The starting design was a 70-residue minibinder that laid its second β-strand along the active-site cleft of atroxlysin-1, a snake venom metalloproteinase from Bothrops atrox. All structures and outcomes described here are a model's predictions, plausible but not verified by measurement.

Target sequence: TPEQQRYVDLFIVVDHGMFMKYNGNSDKIRRRIHQMVNIMKEAYSTMYIDILLTGVEIWSNKDLINVQPAAPQTLDSFGEWRKTDLLNRKSHDNAQLLTSTDFNGPTIGLAYVGSMCDPKRSTGVIQDHSEQDLMVAITMAHELGHNLGISHDTGSCSCGGYSCIMSPVLSHEPSKYFSDCSYIQCWDFIMKENPQCILNKR

Starting binder: DDDFNLSEESMERLAEKYLAKNGDGENYAEFMGSDVEEDEDGRARRFFKHSPETVKRAVKALKKKRAAAQ

Predicted complex (target, then binder):
């Protein structure tokens, strides 16, 4: 219901490696981001959470942090930069870094858990690991899900598909929907922690 | 299986990434990294593109291909 609806003001940062990967074509990057956010909005709507893209920053000249294959160090650096720089000049609830960097091992994303609204920890890092908008959108939805307190799915979790958004491993044919487990965990987090920044009505 | 629908090029790239870090050792858990990262800033969780089983299969396939080429 409207009284239960929550709103996440999402900011997406695109690193220099992504800018170069797209041959400096910022319009193509922005179009891809809008498609990804539309996919995310559909996924989150079933959980009564509206995702609002409030900004995109493309590091067209150089990276503003040390983006590296070690995802934990990249996340730490991105979170600190978000806290000390971006948050002071752009109002938003959550920030996600989209990078061309090939993270170590088979890692394609990393995010703090149950951290929505925190100045540093309301963040995640996402590898642009696929040309398919759906695959990267699912990855970003997954990491934002962790920020909202959602854990990985277990065998009893269902979304009607083979693999739901919070599966620990990405399927080649993933569902674009959250499981019943994800919905319960998300709202358990929201009711327990009551993250104030996502109460805004849009 | 859905995990085995990778192109030959993608399987090879995954295996090469593993071998560059680990050589011929069986360090698949180390290659994956921890599911949970915990430090002074809190807990973080990884999302993976491939399972340990897929990594093992990719490495075995590349080793077999290289052995046949000699």
């Amino acid at each position: 219901t409207p009284e239960q609806q929550r709103y996440v003001d999402l900011f997406i940062v695109v690193d220099h490696g992504m800018f170069m990967k797209y041959n400096g074509n910022s319009d193509k990057i922005r179009r891809r981001i809008h498609q990804m956010v539309n996919i995310m909005k559909e996924a989150y709507s079933t959980m009564y959470i509206d995702i609002l893209l409030t900004g995109v920053e493309i590091w067209s000249n150089k990276d503003l942090i040390n983006v590296q294959p070690a995802a934990p160090q990249t996340l730490d650096s991105f979170g600190e930069w978000r806290k000390t720089d971006l948050l002071n000049r752009k109002s938003h609830d959550n920030a996600q870094l989209l990078t061309s960097t090939d993270f170590n091992g088979p890692t394609i994303g990393l995010a703090y858990v149950g951290s929505m609204c925190d100045p540093k920890r309301s963040t995640g890092v996402i590898q642009d690991h696929s040309e398919q908008d759906l695959m990267v959108a699912i990855t970003m939805a997954h990491e934002l899900g962790h920020n909202l307190g959602i854990s990985h799915d277990t065998g009893s979790c269902s979304c009607g598909g083979y693999s739901c958004i919070m599966s620990p491993v990405l399927s080649h044919e993933p569902s674009k929907y959250f499981s019943d487990c994800s919905y319960i965990q998300c709202w358990d987090f929201i009711m327990k922690e009551n993250p104030q920044c996502i109460l805004n009505k849009r | 299986d859905d995990d085995f629908n990778l192109s030959e090029e993608s399987m090879e790239r995954l295996a090469e990434k593993y071998l560059a870090k680990n050589g011929d050792g069986e360090n698949y858990a180390e290659f994956m990294g921890s599911d949970v990262e915990e430090d002074e800033d809190g807990r973080a969780r990884r999302f993976f593109k491939h399972s340990p089983e897929t990594v093992k299969r990719a490495v075995k396939a590349l080793k077999k291909k290289r052995a046949a080429a000699q």

The strand formed backbone hydrogen bonds with both walls of the cleft, target P106 to V113 on one side and P168 and L170 on the other. Binder F47 reached into a pocket lined by target T139, H142 and P168 to L170, while the binder's helices leaned on the target's D102–P106 loop.

## Design 1: S10L/R46M

Binder S10, in the first helix, had no lasting contact with the target. R46, on the strand, lay against target P72, T107 and L110 and hydrogen-bonded to T107. The variant's predicted affinity was far lower than that of the starting design, which remained the incumbent. The binder could no longer be placed reliably. Losing the arginine's contacts may have unsettled the strand, but neither substitution was tested alone.

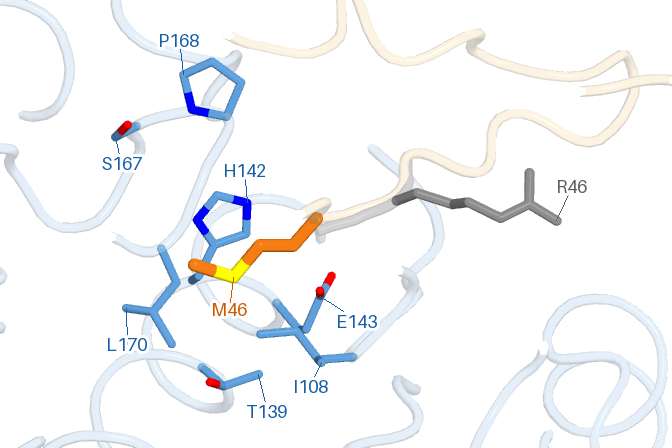
R46M is shown with the old side chain in gray, the new one in orange, and target residues including I108, H142 and P168 in blue. Each close-up shows one of several predicted models, with close polar atoms joined by dashes; the text counts only contacts that most of the models share.

## Design 2: F47I/K49R

Binder F47 filled the pocket, and K49 rested on target I108 while bonding to the backbones of P106 and H129. The computed binding call was a large loss, and the incumbent stayed. The binder adopted a different pose, with I47 making no lasting contact and R49 only grazing target P106. The pair had probably removed the anchor for the original arrangement.

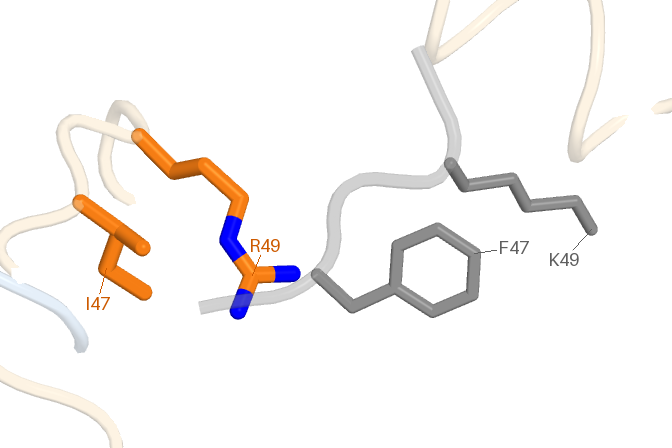
F47I/K49R is shown with the old binder laid onto the new pose and no target residue near enough to draw.

## Design 3: E37M/K49I

Binder E37, on the first strand, touched target P72, while K49 lay across target I108. Introducing E37M/K49I left predicted affinity about unchanged, and neither was kept. M37 reached target L110 as well as P72. I49 retained the backbone bond to target P106 and met I108 and H129, suggesting that a nonpolar side chain could stand in for lysine's aliphatic stem.

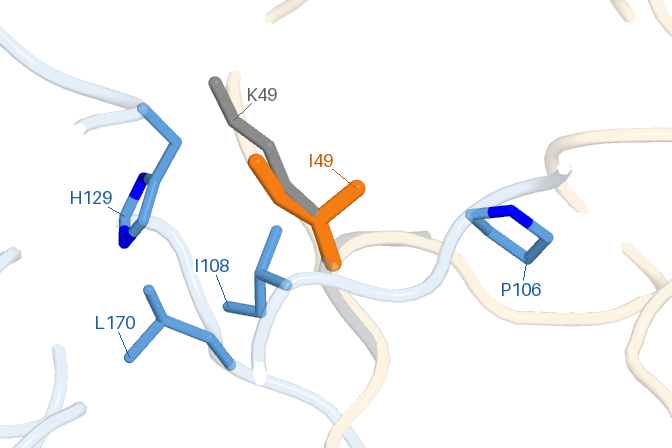
K49I appears beside target P106, I108, H129 and L170.

## Design 4: F31W/A44R

Binder F31, in the second helix, covered target G105 and P106, and A44, on the strand, faced target L110 and Y112. In the modelled complex, F31W/A44R was a strongly affinity-reducing change and was discarded. W31 kept the same partners. R44 extended to target L75 and bonded to the backbone of P72, which lost its contact with binder E37. A bulky charge may have been costly on this largely nonpolar patch, though the contacts did not single out either substitution.

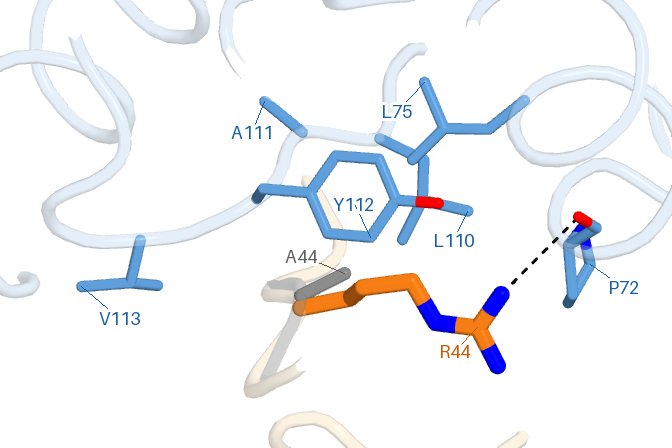
A44R is drawn with target P72, L75 and L110 to V113.

## Design 5: F48I/H50M

Binder F48 touched target P106 and paired with the backbones of P168 and L170. H50, just beyond the strand, also touched target P106. Predicted affinity for this variant was far higher, and it became the incumbent.

The strand had slipped by one residue. I48 took over F47's place, pairing with target I108 and G109 and touching H142. M50 took over K49's, bonding to target P106 and lying against I108 and H129. Binder R45 now faced the target's L110/Y112 patch, and R46 faced target H146 and H152. The gain probably came from this new register as a whole, with nonpolar side chains on either side of target I108.

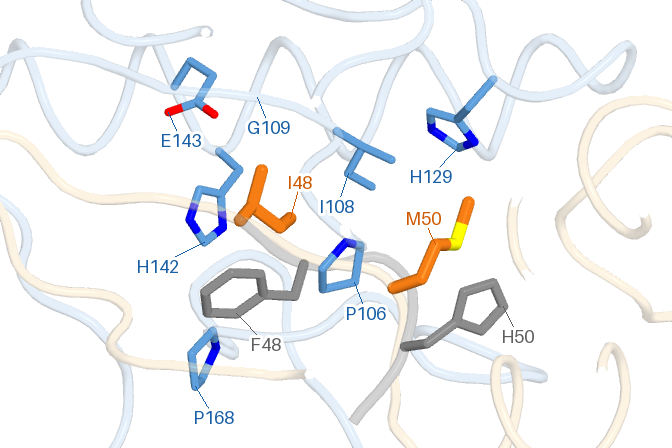
F48I/H50M is shown among target residues including P106, I108, H129 and H142.

## Design 6: R46L/M50V

Binder R46 paired with the backbone of target A111 and lay along V113, H146 and H152, while M50 touched target I108 and H129. The computed binding call was no appreciable change, so the incumbent stood. L46 kept the arginine's partners, suggesting that they did not require a charge. The shorter V50 held target I108 but lost H129, which binder S7 and S10 engaged instead, perhaps in compensation.

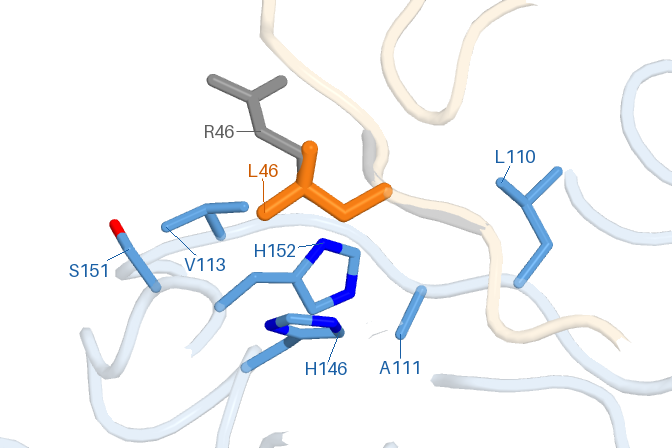
R46L appears with target residues including V113, H146 and H152.

## Design 7: A44K/I48F

Binder A44 paired with and touched target V113, and I48 sat at the pocket against target H142. Introducing A44K/I48F left expected affinity essentially unchanged, and the pair was not retained. K44 preserved the backbone bond. F48 reached further, to target T139 and P168 to L170, but binder R45 and F47 lost hydrogen bonds to target Y112 and H152, respectively. Those losses may have offset the fuller pocket.

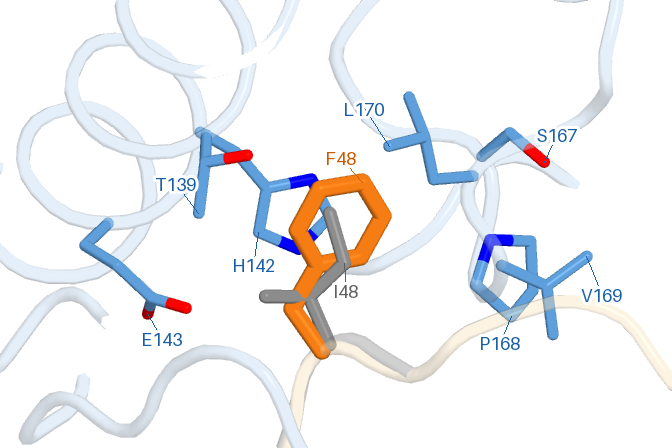
I48F is shown with target T139, H142, E143 and S167 to L170.

## Design 8: M32R/R45H

Binder M32, in the second helix, rested on target P106. R45 stretched across target P72, L75 and L110 to Y112, hydrogen-bonding to P72 and Y112. M32R/R45H was predicted to be a strongly affinity-reducing change and was dropped. No dependable bound arrangement emerged. A charge beside the proline or a short, rigid ring on the leucine patch could each have been responsible.

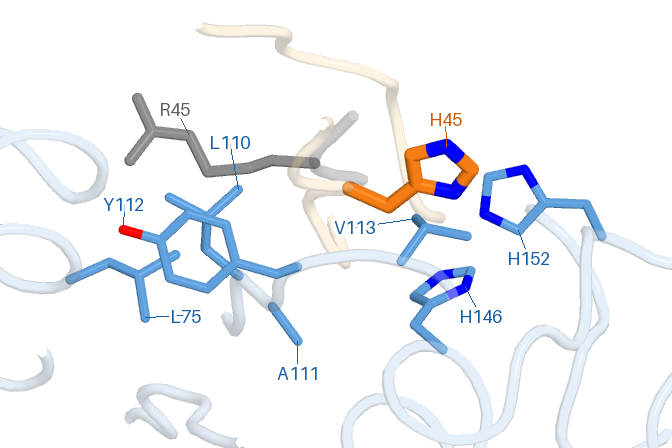
R45H is drawn with target residues including L75, L110 and Y112.

## Design 9: F4N/R46Y

Binder F4, near the N-terminus, bonded through its backbone to target Q132, and R46 lay along target V113, H146 and H152. The variant's predicted affinity was similar to the incumbent's, and it was set aside. Both new residues reproduced the old contacts. Position 4 apparently needed only its backbone, while position 46 accepted an aromatic ring much as it had accepted leucine.

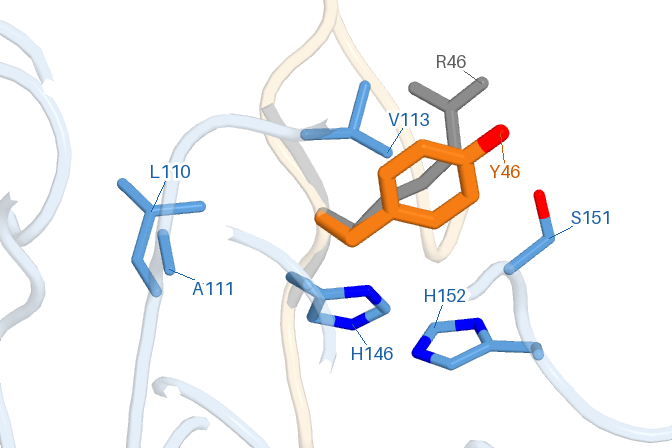
R46Y appears beside target residues including V113, H146 and H152.

## Design 10: R45M/R46M

These binder arginines pointed to opposite sides of the strand, R45 toward target P72, L75, L110 and Y112, and R46 toward target H146 and H152. The computed binding call was a slight gain, making this the incumbent. M45 gave up the arginine's hydrogen bonds but stayed against target L75, L110 and Y112. M46 kept its predecessor's partners and added target S151. Removing bulky cations from these surfaces may have eased the cost of shedding water, although the separate contributions were unresolved.

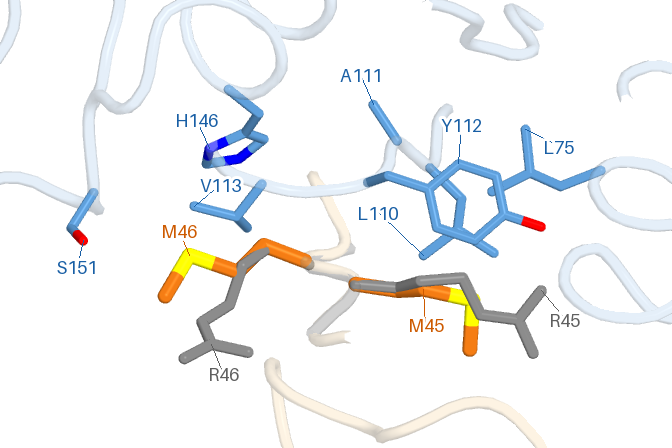
R45M/R46M is shown with target L75, L110 to V113, H146 and S151.

## Design 11: L6Y/S51I

Both positions lay in binder loops, L6 against target H129 and S51 against target V169. Introducing L6Y/S51I sharply decreased predicted affinity, leaving the incumbent in place. The binder found no reliable placement, so contacts offered no explanation. Either larger side chain might have crowded this end of the cleft.

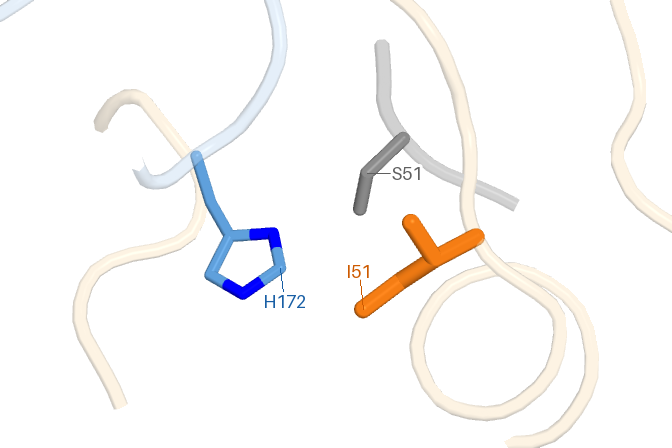
S51I is shown with target H172, the old binder having been laid onto the new pose.

## Design 12: L14F/K49W

Binder L14, in the first helix, touched target P106. K49 lay against target P106 and T107 and paired with the backbones of P168 and L170. For the modelled complex, L14F/K49W greatly reduced affinity and was not kept. The old contacts at both positions survived, with F14 adding target G105 and W49 adding target V169. These contacts did not explain the loss, though strain from larger rings around the target loop was one possibility.

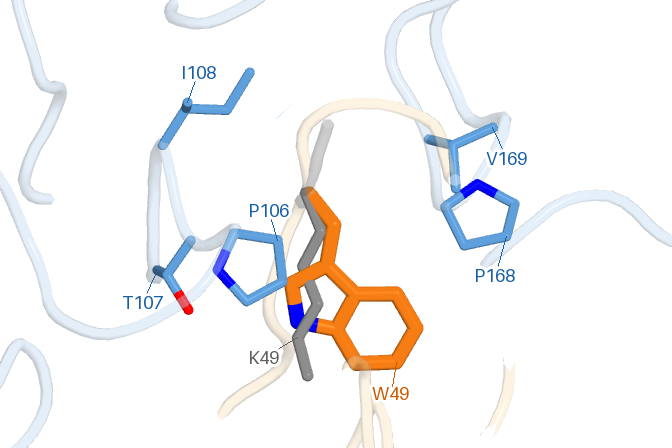
K49W appears with target P106 to I108, P168 and V169.

## Design 13: F31W/A44K

Binder F31 still covered target G105 and P106, and A44 paired with and touched target V113. The variant's predicted affinity was higher, and it became the incumbent. W31 and K44 kept the same partners, so the contacts revealed no clear cause, although the broader indole may have covered the loop better. Each substitution had appeared earlier without a predicted gain, suggesting that its effect depended on its companion or on the surrounding design.

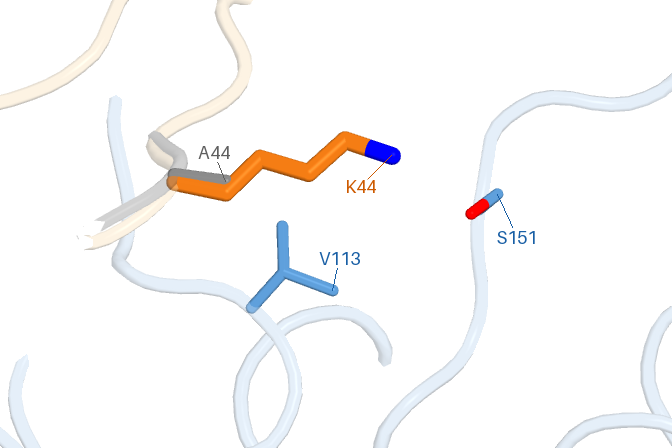
A44K is drawn beside target V113 and S151.

## Design 14: M45E/I48F

Binder M45 lay on target L75, L110 and Y112, and I48 touched target I108, G109 and H142. The computed binding call was essentially no change, and the incumbent remained. E45 lost target L75, while F48 again extended into the pocket. The salt bridge from binder R13 to target D102 disappeared, as did the backbone bond from binder K49 to target P168. Deeper filling again seemed to be balanced by losses elsewhere.

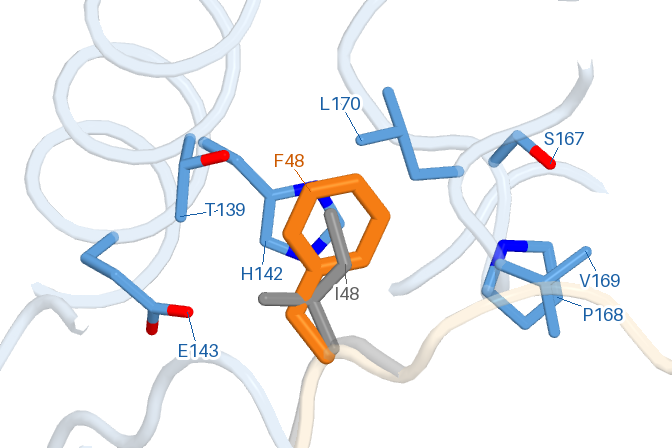
I48F appears among target T139, H142, E143 and S167 to L170.

## Design 15: K17T/I48H

Binder K17, in the first helix, formed a salt bridge with target D102 and hydrogen bonds to the backbones of F103 and G105. I48 occupied the pocket. Introducing K17T/I48H greatly decreased predicted affinity, and both were discarded. T17 only brushed target G105, while H48 entered the pocket and hydrogen-bonded to target T139. The lost lysine interactions, the burial of a polar ring, or both probably outweighed that new bond.

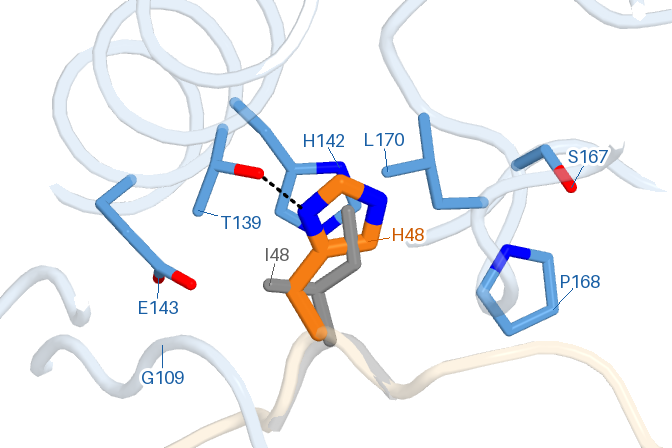
I48H is shown with target residues including T139, H142, E143 and L170.

## Design 16: K17Q/M46K

Binder K17 held the target loop at D102, F103 and G105, and M46 lay along target V113, H146, S151 and H152. In the modelled complex, K17Q/M46K was an affinity-reducing change, and the incumbent stayed. Q17 kept only the bond to target G105, and K46 lost target S151. Because position 46 had accommodated varied side chains, including arginine, the missing salt bridge was the likelier cause, though it was not isolated.

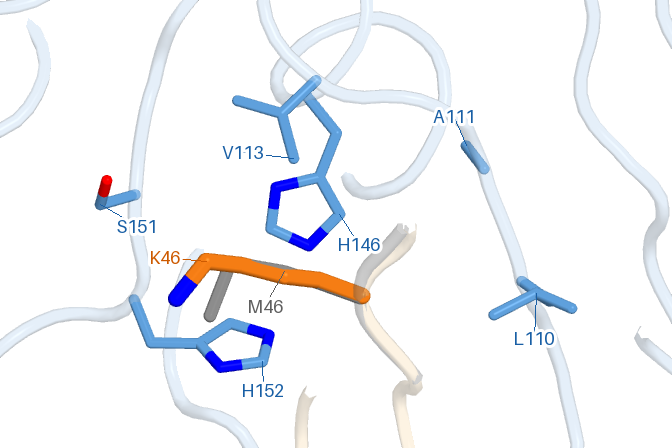
M46K is drawn with target residues including V113, H146, S151 and H152.

## What the predictions favored

The best overall was design 13, predicted to bind far better than the start. It carried F31W/A44K/R45M/R46M/F48I/H50M.

Final binder: DDDFNLSEESMERLAEKYLAKNGDGENYAEWMGSDVEEDEDGRKMMFIKMSPETVKRAVKALKKKRAAAQ

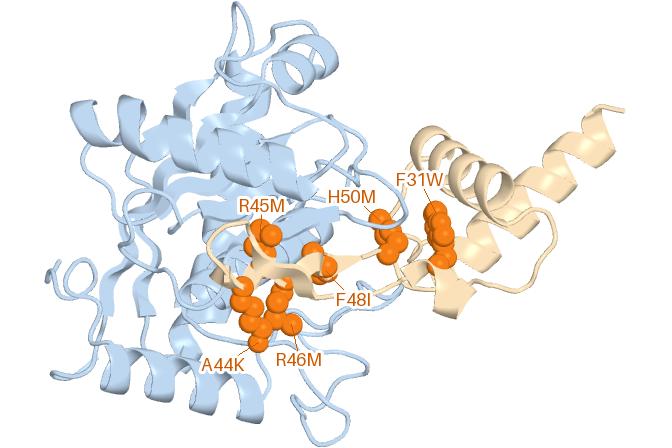
The whole final complex is shown with the target in pale blue, the binder in pale orange, and side chains that differ from the start as orange spheres.

The predictions favored a strand hydrogen-bonded to both walls of the cleft, in the register that put binder position 48 at the pocket beside target H142. A nonpolar residue suited that position, with phenylalanine showing no advantage over isoleucine. Methionine suited binder position 45, on the target's L75/L110/Y112 patch, although glutamate was tolerated. Methionine or valine served at position 50, against target I108. Binder position 46 accepted varied side chains, and position 44 held target V113 through its backbone while accommodating lysine.

Away from the strand, the favored binder held the target's D102–P106 loop with positive charges at 13 and 17, an aromatic ring at 31 and methionine at 32. Since substitutions came in pairs, the cautions were tentative. The predictions argued against replacing binder K17, burying histidine at 48, combining a charge at 32 with histidine at 45, or enlarging positions 6 and 51 or 14 and 49.